The target was the GED domain of phragmoplastin DRP1E from Arabidopsis thaliana.

Target sequence: FRRIASNVSAYVNMVSDTLRNTIPKACVYCQVRQAKLALLNYFYSQISKREGKQLGQLLDEDPALMDRRLECAKRLELYKKARDEIDAVAWVR

Starting minibinder sequence: SGGDEDDEEEKEKLKKKIRKLIRIIDRVLKEKKEENKEIDESIEELEDAKEGDNEEIDSIIEQFENHIEDANEDNARLNKAKRGLQKSLKELS

Predicted structure:
């Protein structure tokens, strides 16, 4: 039994490390922000070709973009909590 | 201390760690799949907003596609780890 438990414990530690490294460090938040910047640049190019349009309706104060930031922040928090729980499993006696 | 009582207590602690890791893996898999769905939707939004060649939008789309591919590889590793943990749980039974 002790040899089996030792082998399983070592495997549990390896899985914990794999899981910790697999949880995203980068945030969906950053990717959403990059998509927002790409849309901004695209709209600025279109506005240069025709009469001015209110950029504020398509920029940082767009309510739809704000809602995506909130969803990204929620997902980032879930990943941080999962990482903390993994660390707790690896450490706790 | 007695070998049987300590072994049974250690065995139950290890089973508890394994079960918790499986739950964490399942939660991370679910979140990664939802994230991929949102990224696919963001790719479609970027392509719809693009009215021709745009190197900045194309670069962001490529980054999103790479993230989806990386997530699929990570999900495969997590599923393999989950199967290994399930096997270890059975061996400790």
């Amino acid at each position: 039994f002790r040899r089996i438990a030792s082998n399983v414990s070592a495997y549990v530690n390896m899985v914990s490390d794999t899981l910790r490294n697999t949880i995203p460090k980068a945030c969906v938040y950053c990717q959403v922000r990059q998509a927002k910047l790409a849309l901004l640049n695209y709209f600025y190019s279109q506005i240069s070709k025709r009469e001015g349009k209110q950029l504020g309706q398509l920029l940082d104060e767009d309510p739809a973009l704000m809602d995506r930031r909130l969803e990204c922040a929620k997902r980032l928090e879930l990943y941080k909590k999962a990482r903390d729980e993994i660390d707790a499993v690896a450490w706790v006696r | 201390s007695g070998g049987d009582e300590d072994d049974e207590e250690e065995k139950e602690k290890l089973k508890k760690k394994i079960r918790k890791l499986i739950r964490i893996i399942d939660r991370v898999l679910k979140e990664k799949k939802e994230e991929n769905k949102e990224i696919d939707e963001s790719i479609e939004e970027l392509e719809d907003a693009k009215e021709g060649d745009n190197e900045e939008i194309d670069s962001i789309i490529e980054q999103f596609e790479n993230h989806i591919e990386d997530a699929n590889e990570d999900n495969a590793r997590l599923n393999k780890a989950k199967r290994g943990l399930q096997k270890s749980l059975k061996e400790l039974s």

Nothing was measured: all structures and effects on binding were computed.

## Step 1: Positions 24, 42 and 77

According to the structural model, I to V at position 24, S to D at position 42 and R to K at position 77 greatly increased binding. Where serine had made no lasting contact, D42 formed salt bridges with target R33 and K36 and a hydrogen bond to Y29. V24 traded target L19 for A82, and K77 reached target M14. Charge pairing plausibly helped, but the binder also shifted, and no change was isolated. This became the parent sequence.

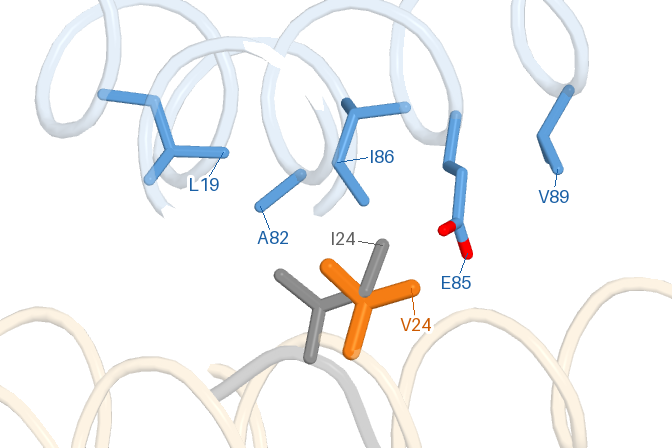
I to V at position 24, old side chain gray and new orange, with target L19, A82, E85, I86 and V89 in blue. The close-ups each come from a single predicted structure, whose polar contacts are dashed; only those that persist from model to model count as bonds in the text.

## Step 2: Positions 31 and 81

E to L at position 31 with A to P at position 81: a far worse predicted binder, not kept. E31 had paired with target R75 and A81 had touched target Y11, but the variant could not be placed reliably. Proline may have disrupted the binder's second helix.

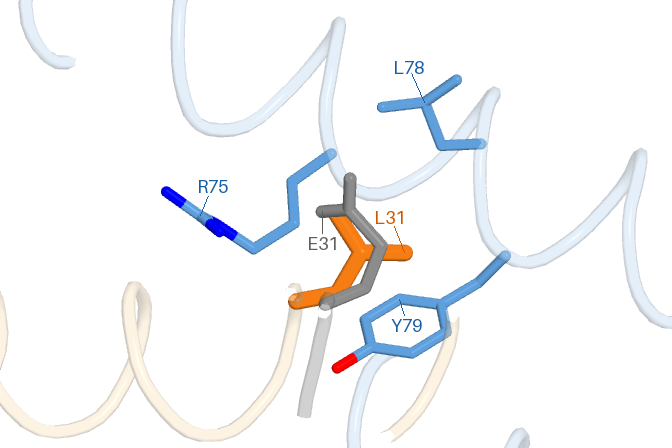
E to L at position 31, with target R75, L78 and Y79.

## Step 3: Positions 13, 32 and 64

When K to R at position 13, K to H at position 32 and F to L at position 64 went in, predicted affinity fell sharply. R13 leaned on target R93, but H32 lacked lysine's hydrogen bond to target T22, and L64 gave up target Y29, V32 and R33. The binder shifted, and the blame could not be apportioned. The parent sequence stayed.

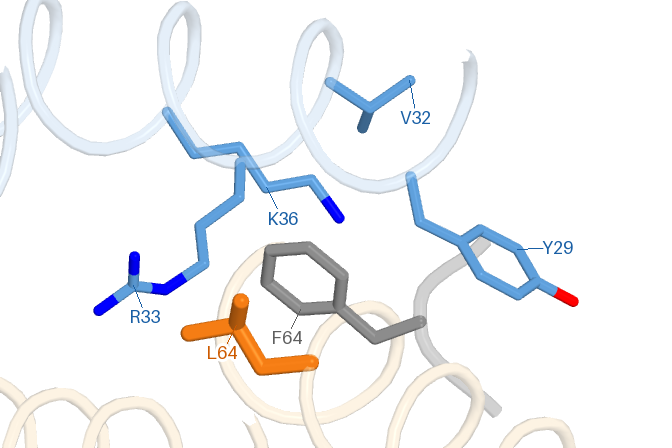
F to L at position 64, with target Y29, V32, R33 and K36.

## Step 4: Position 24

In the model, V to L at position 24 probably decreased binding, and it was dropped. Both side chains met target A82, E85 and I86, so local contacts explained little. The longer leucine may have nudged the first helix, since binder V28 lost target Y79.

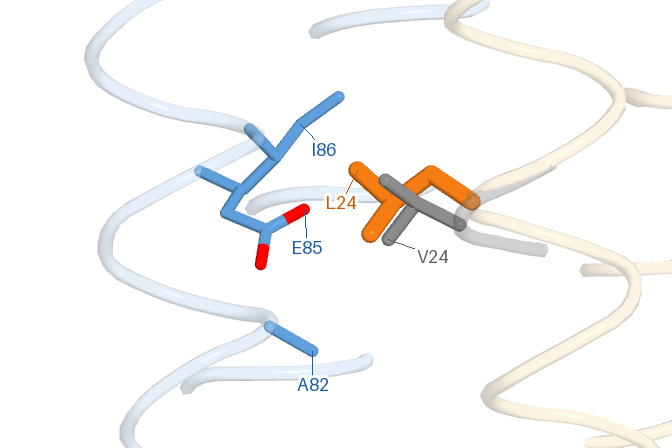
V to L at position 24, beside target A82, E85 and I86.

## Step 5: Positions 28, 74 and 85

V to L at position 28, D to W at position 74 and L to I at position 85: a worse predicted binder, also dropped. L28 added target A82 and W74 added target T22, but the aspartate's salt bridge to target K25 disappeared, and I85 missed target V8. Either loss could have mattered.

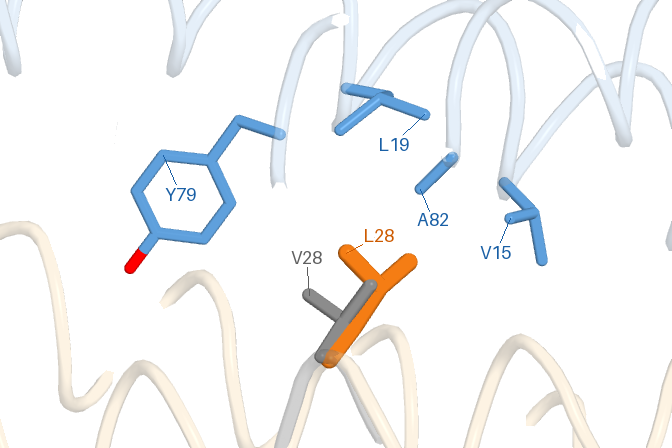
V to L at position 28, with target V15, L19, Y79 and A82.

## Step 6: Position 77

With K to L at position 77, predicted affinity fell steeply, so lysine stayed. It had lain against target M14, whereas leucine found no steady partner. The binder shifted, and its L14 and I18 lost target V8. Lysine's long, flexible chain may have helped seat the second helix.

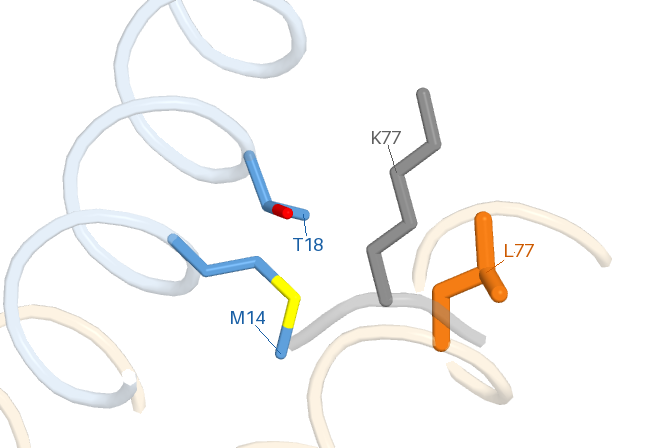
K to L at position 77, near target M14 and T18.

## Step 7: Position 39

According to the model, I to A at position 39 increased binding. Alanine kept the contact with target Y29, and both it and binder E35 gained backbone hydrogen bonds with that tyrosine. Trimming the side chain apparently let the ring settle against the first helix. A39 joined the parent sequence.

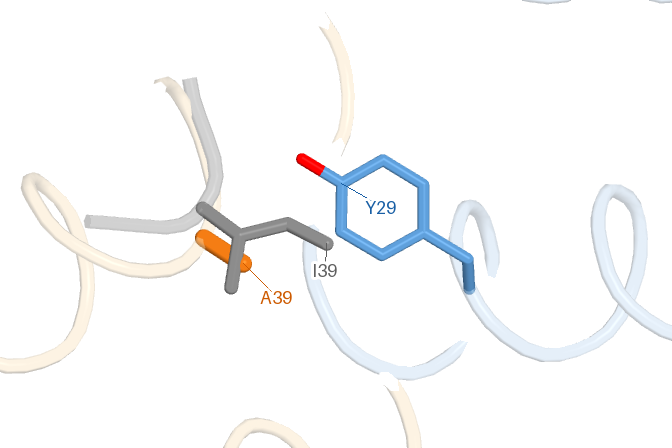
I to A at position 39, beside target Y29.

## Step 8: Positions 45 and 67

E to Q at position 45 with H to L at position 67: a slightly worse predicted binder, not retained. L67 kept target Y29 and added V28. Q45 left target L40 and reduced the salt bridge with target K36 to a hydrogen bond, which may have outweighed that gain.

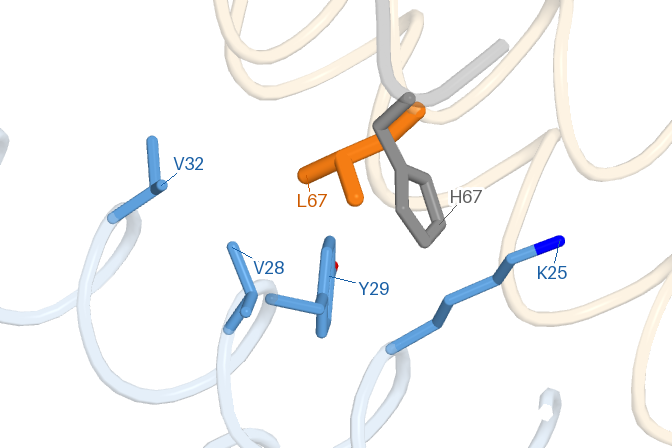
H to L at position 67, with target K25, V28, Y29 and V32.

## Step 9: Position 64

When F to L at position 64 went in alone, predicted affinity held roughly level. Leucine still touched target Y29 and V32, though no longer R33 or K36. The ring thus seemed dispensable, and its removal alone did not explain step 3. The parent sequence kept F64.

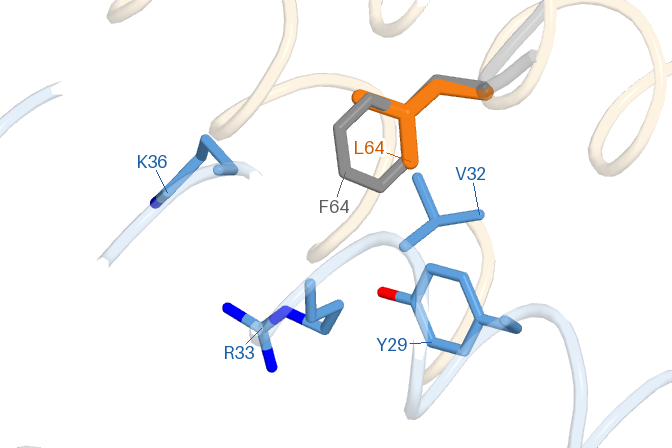
F to L at position 64, among target Y29, V32, R33 and K36.

## Step 10: Position 81

In the model, A to Q at position 81 greatly decreased binding, and alanine remained. It had touched only target Y11, while glutamine also reached M14 and V15. A polar amide may have been costly against that hydrophobic patch. Farther away, binder E31 lost its salt bridge to target R75.

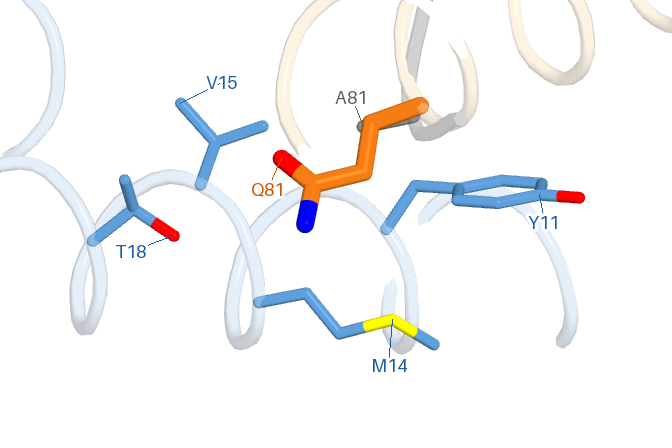
A to Q at position 81, with target Y11, M14, V15 and T18.

## Step 11: Positions 21 and 31

L to T at position 21 with E to L at position 31: a slightly better predicted binder, and the new parent sequence. T21 kept target V12 and exchanged V89 for I86. L31 forfeited the salt bridge but still lay against target R75, L78 and Y79, which offer ample nonpolar surface. Its acceptance here pointed to proline as the trouble in step 2.

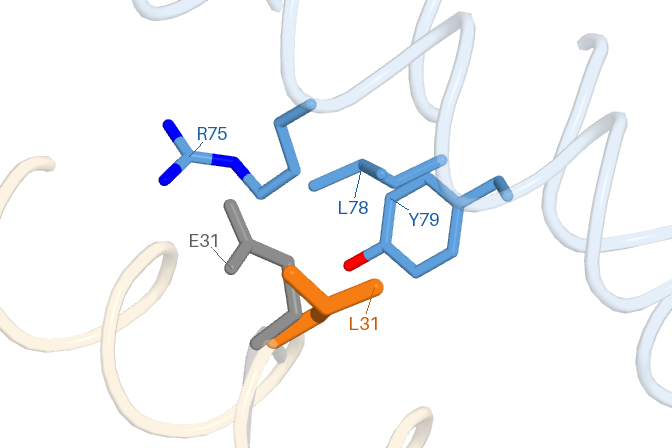
E to L at position 31, beside target R75, L78 and Y79.

## Step 12: Position 21

With T to L at position 21, predicted affinity fell, so threonine stayed. Leucine moved from target I86 back to V89, and binder L14 lost target F1 and I4. This reversal isolated threonine's contribution; its smaller size perhaps let the first helix lie more comfortably.

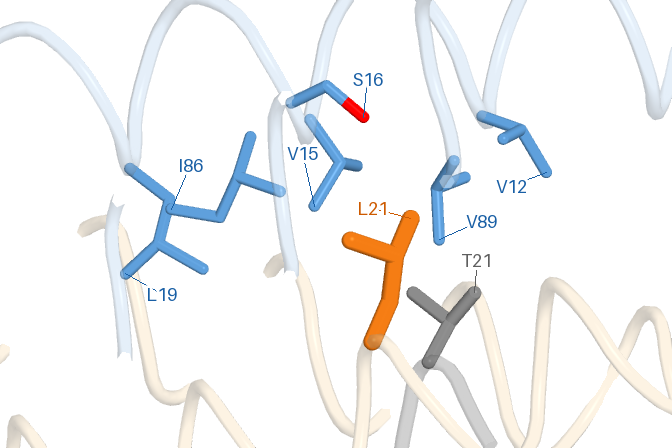
T to L at position 21, with target V12, I86 and V89.

## Step 13: Positions 13, 67 and 70

According to the model, K to Y at position 13, H to W at position 67 and D to E at position 70 decreased binding, and none was kept. Y13 and W67 gained hydrogen bonds to the target backbone at V92 and K25, respectively, and E70 firmed up a marginal contact with target K25. Those gains did not explain the decline, though binder L14 again lost target F1 and I4.

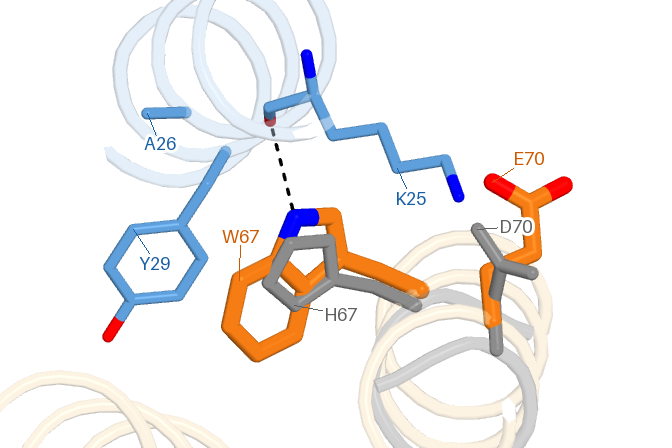
H to W at position 67 and D to E at position 70, with target K25, A26 and Y29.

## Step 14: Position 60

I to W at position 60: essentially no change in predicted binding. Tryptophan retained target A35 and L39 and swapped K36 for V32. This largely nonpolar patch seemed to accept extra bulk without rewarding it, and I60 stayed.

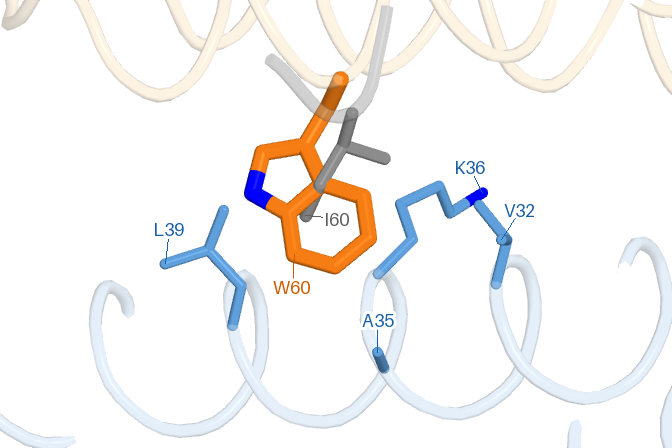
I to W at position 60, with target V32, A35, K36 and L39.

## Step 15: Position 45

When E to Y at position 45 went in, predicted affinity held about steady. Salt bridges to target K36 and R68 gave way to contact with target L40 and Y44, including a hydrogen bond to the latter. The trade looked even, and the parent sequence kept E45.

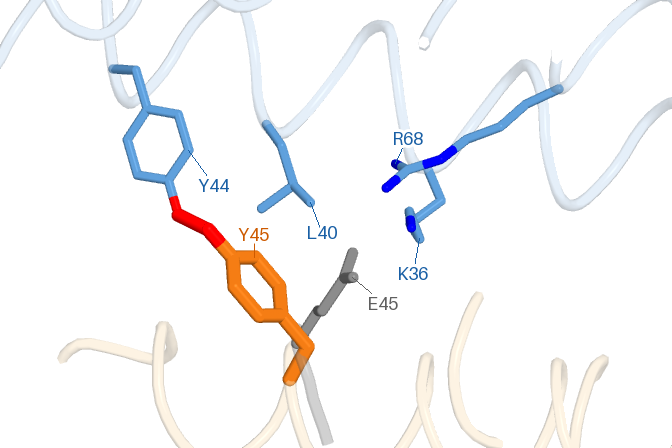
E to Y at position 45, with target K36, L40, Y44 and R68.

## Step 16: Positions 25 and 81

In the model, I to M at position 25 with A to M at position 81 left binding about the same, and neither was adopted. M25 preserved the contact with target V15. M81 reached beyond target Y11 to M14 and V15, as glutamine had, suggesting that polarity rather than size had been the problem in step 10.

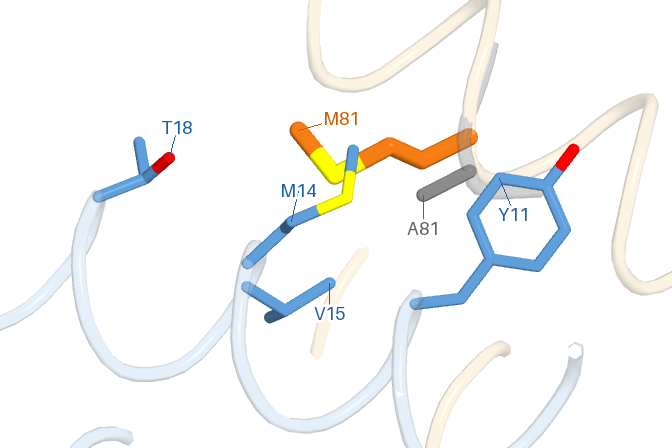
A to M at position 81, with target Y11, M14, V15 and T18.

## Step 17: Positions 20, 32 and 70

K to R at position 20, K to H at position 32 and D to E at position 70: no appreciable change in predicted binding. R20 added a salt bridge to target E85 and E70 rested on target K25, while H32 lost target T22 but kept Y79. These effects may have cancelled, and the parent sequence stood.

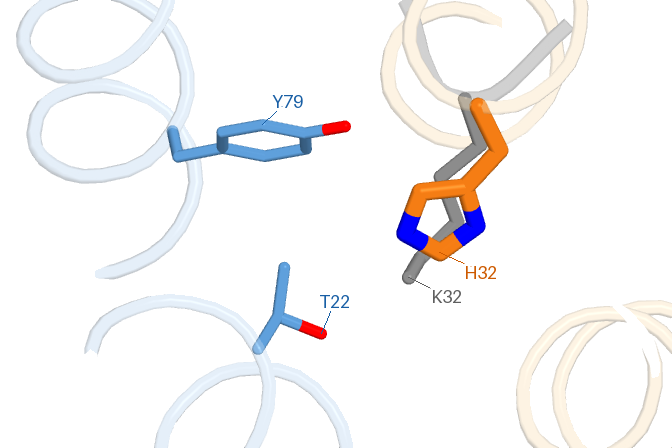
K to H at position 32, with target T22 and Y79.

## What the target wants

The best design combined steps 1, 7 and 11, and was predicted to bind far better than the start.

Final sequence: SGGDEDDEEEKEKLKKKIRKTIRVIDRVLKLKKEENKEADEDIEELEDAKEGDNEEIDSIIEQFENHIEDANEDNAKLNKAKRGLQKSLKELS

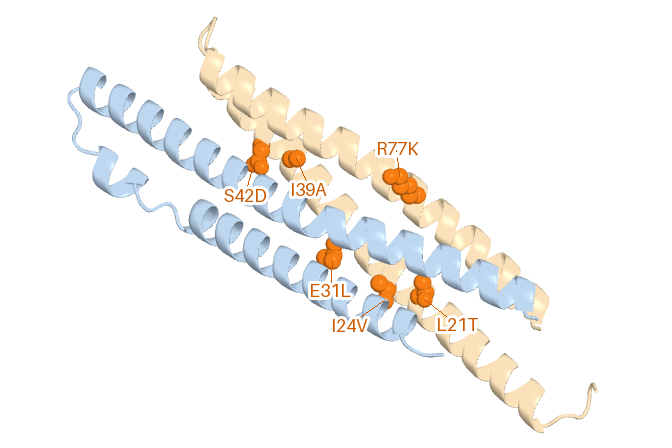
The final complex, with the target pale blue, the binder pale orange and side chains differing from the start as orange spheres.

The predictions favored two binder helices covering the target's hydrophobic surface. On the first, L14, I18, I25, V28 and L31 supplied nonpolar contacts, with compact side chains preferred at T21, A39 and probably V24. On the second, I60, F64, L78, A81 and L85 did similar work, and positions 60 and 64 tolerated a hydrophobic residue of another size.

The favored design also set acidic binder residues at 35, 38, 42, 45 and 74 against the target's basic K25, R33, K36, R68 and R75, although tyrosine served about as well at 45. The predictions argued against leucine at binder positions 21, 77 and probably 24, and against glutamine or, by inference, proline at 81. Extra contacts from a bigger side chain were no guarantee of stronger predicted binding.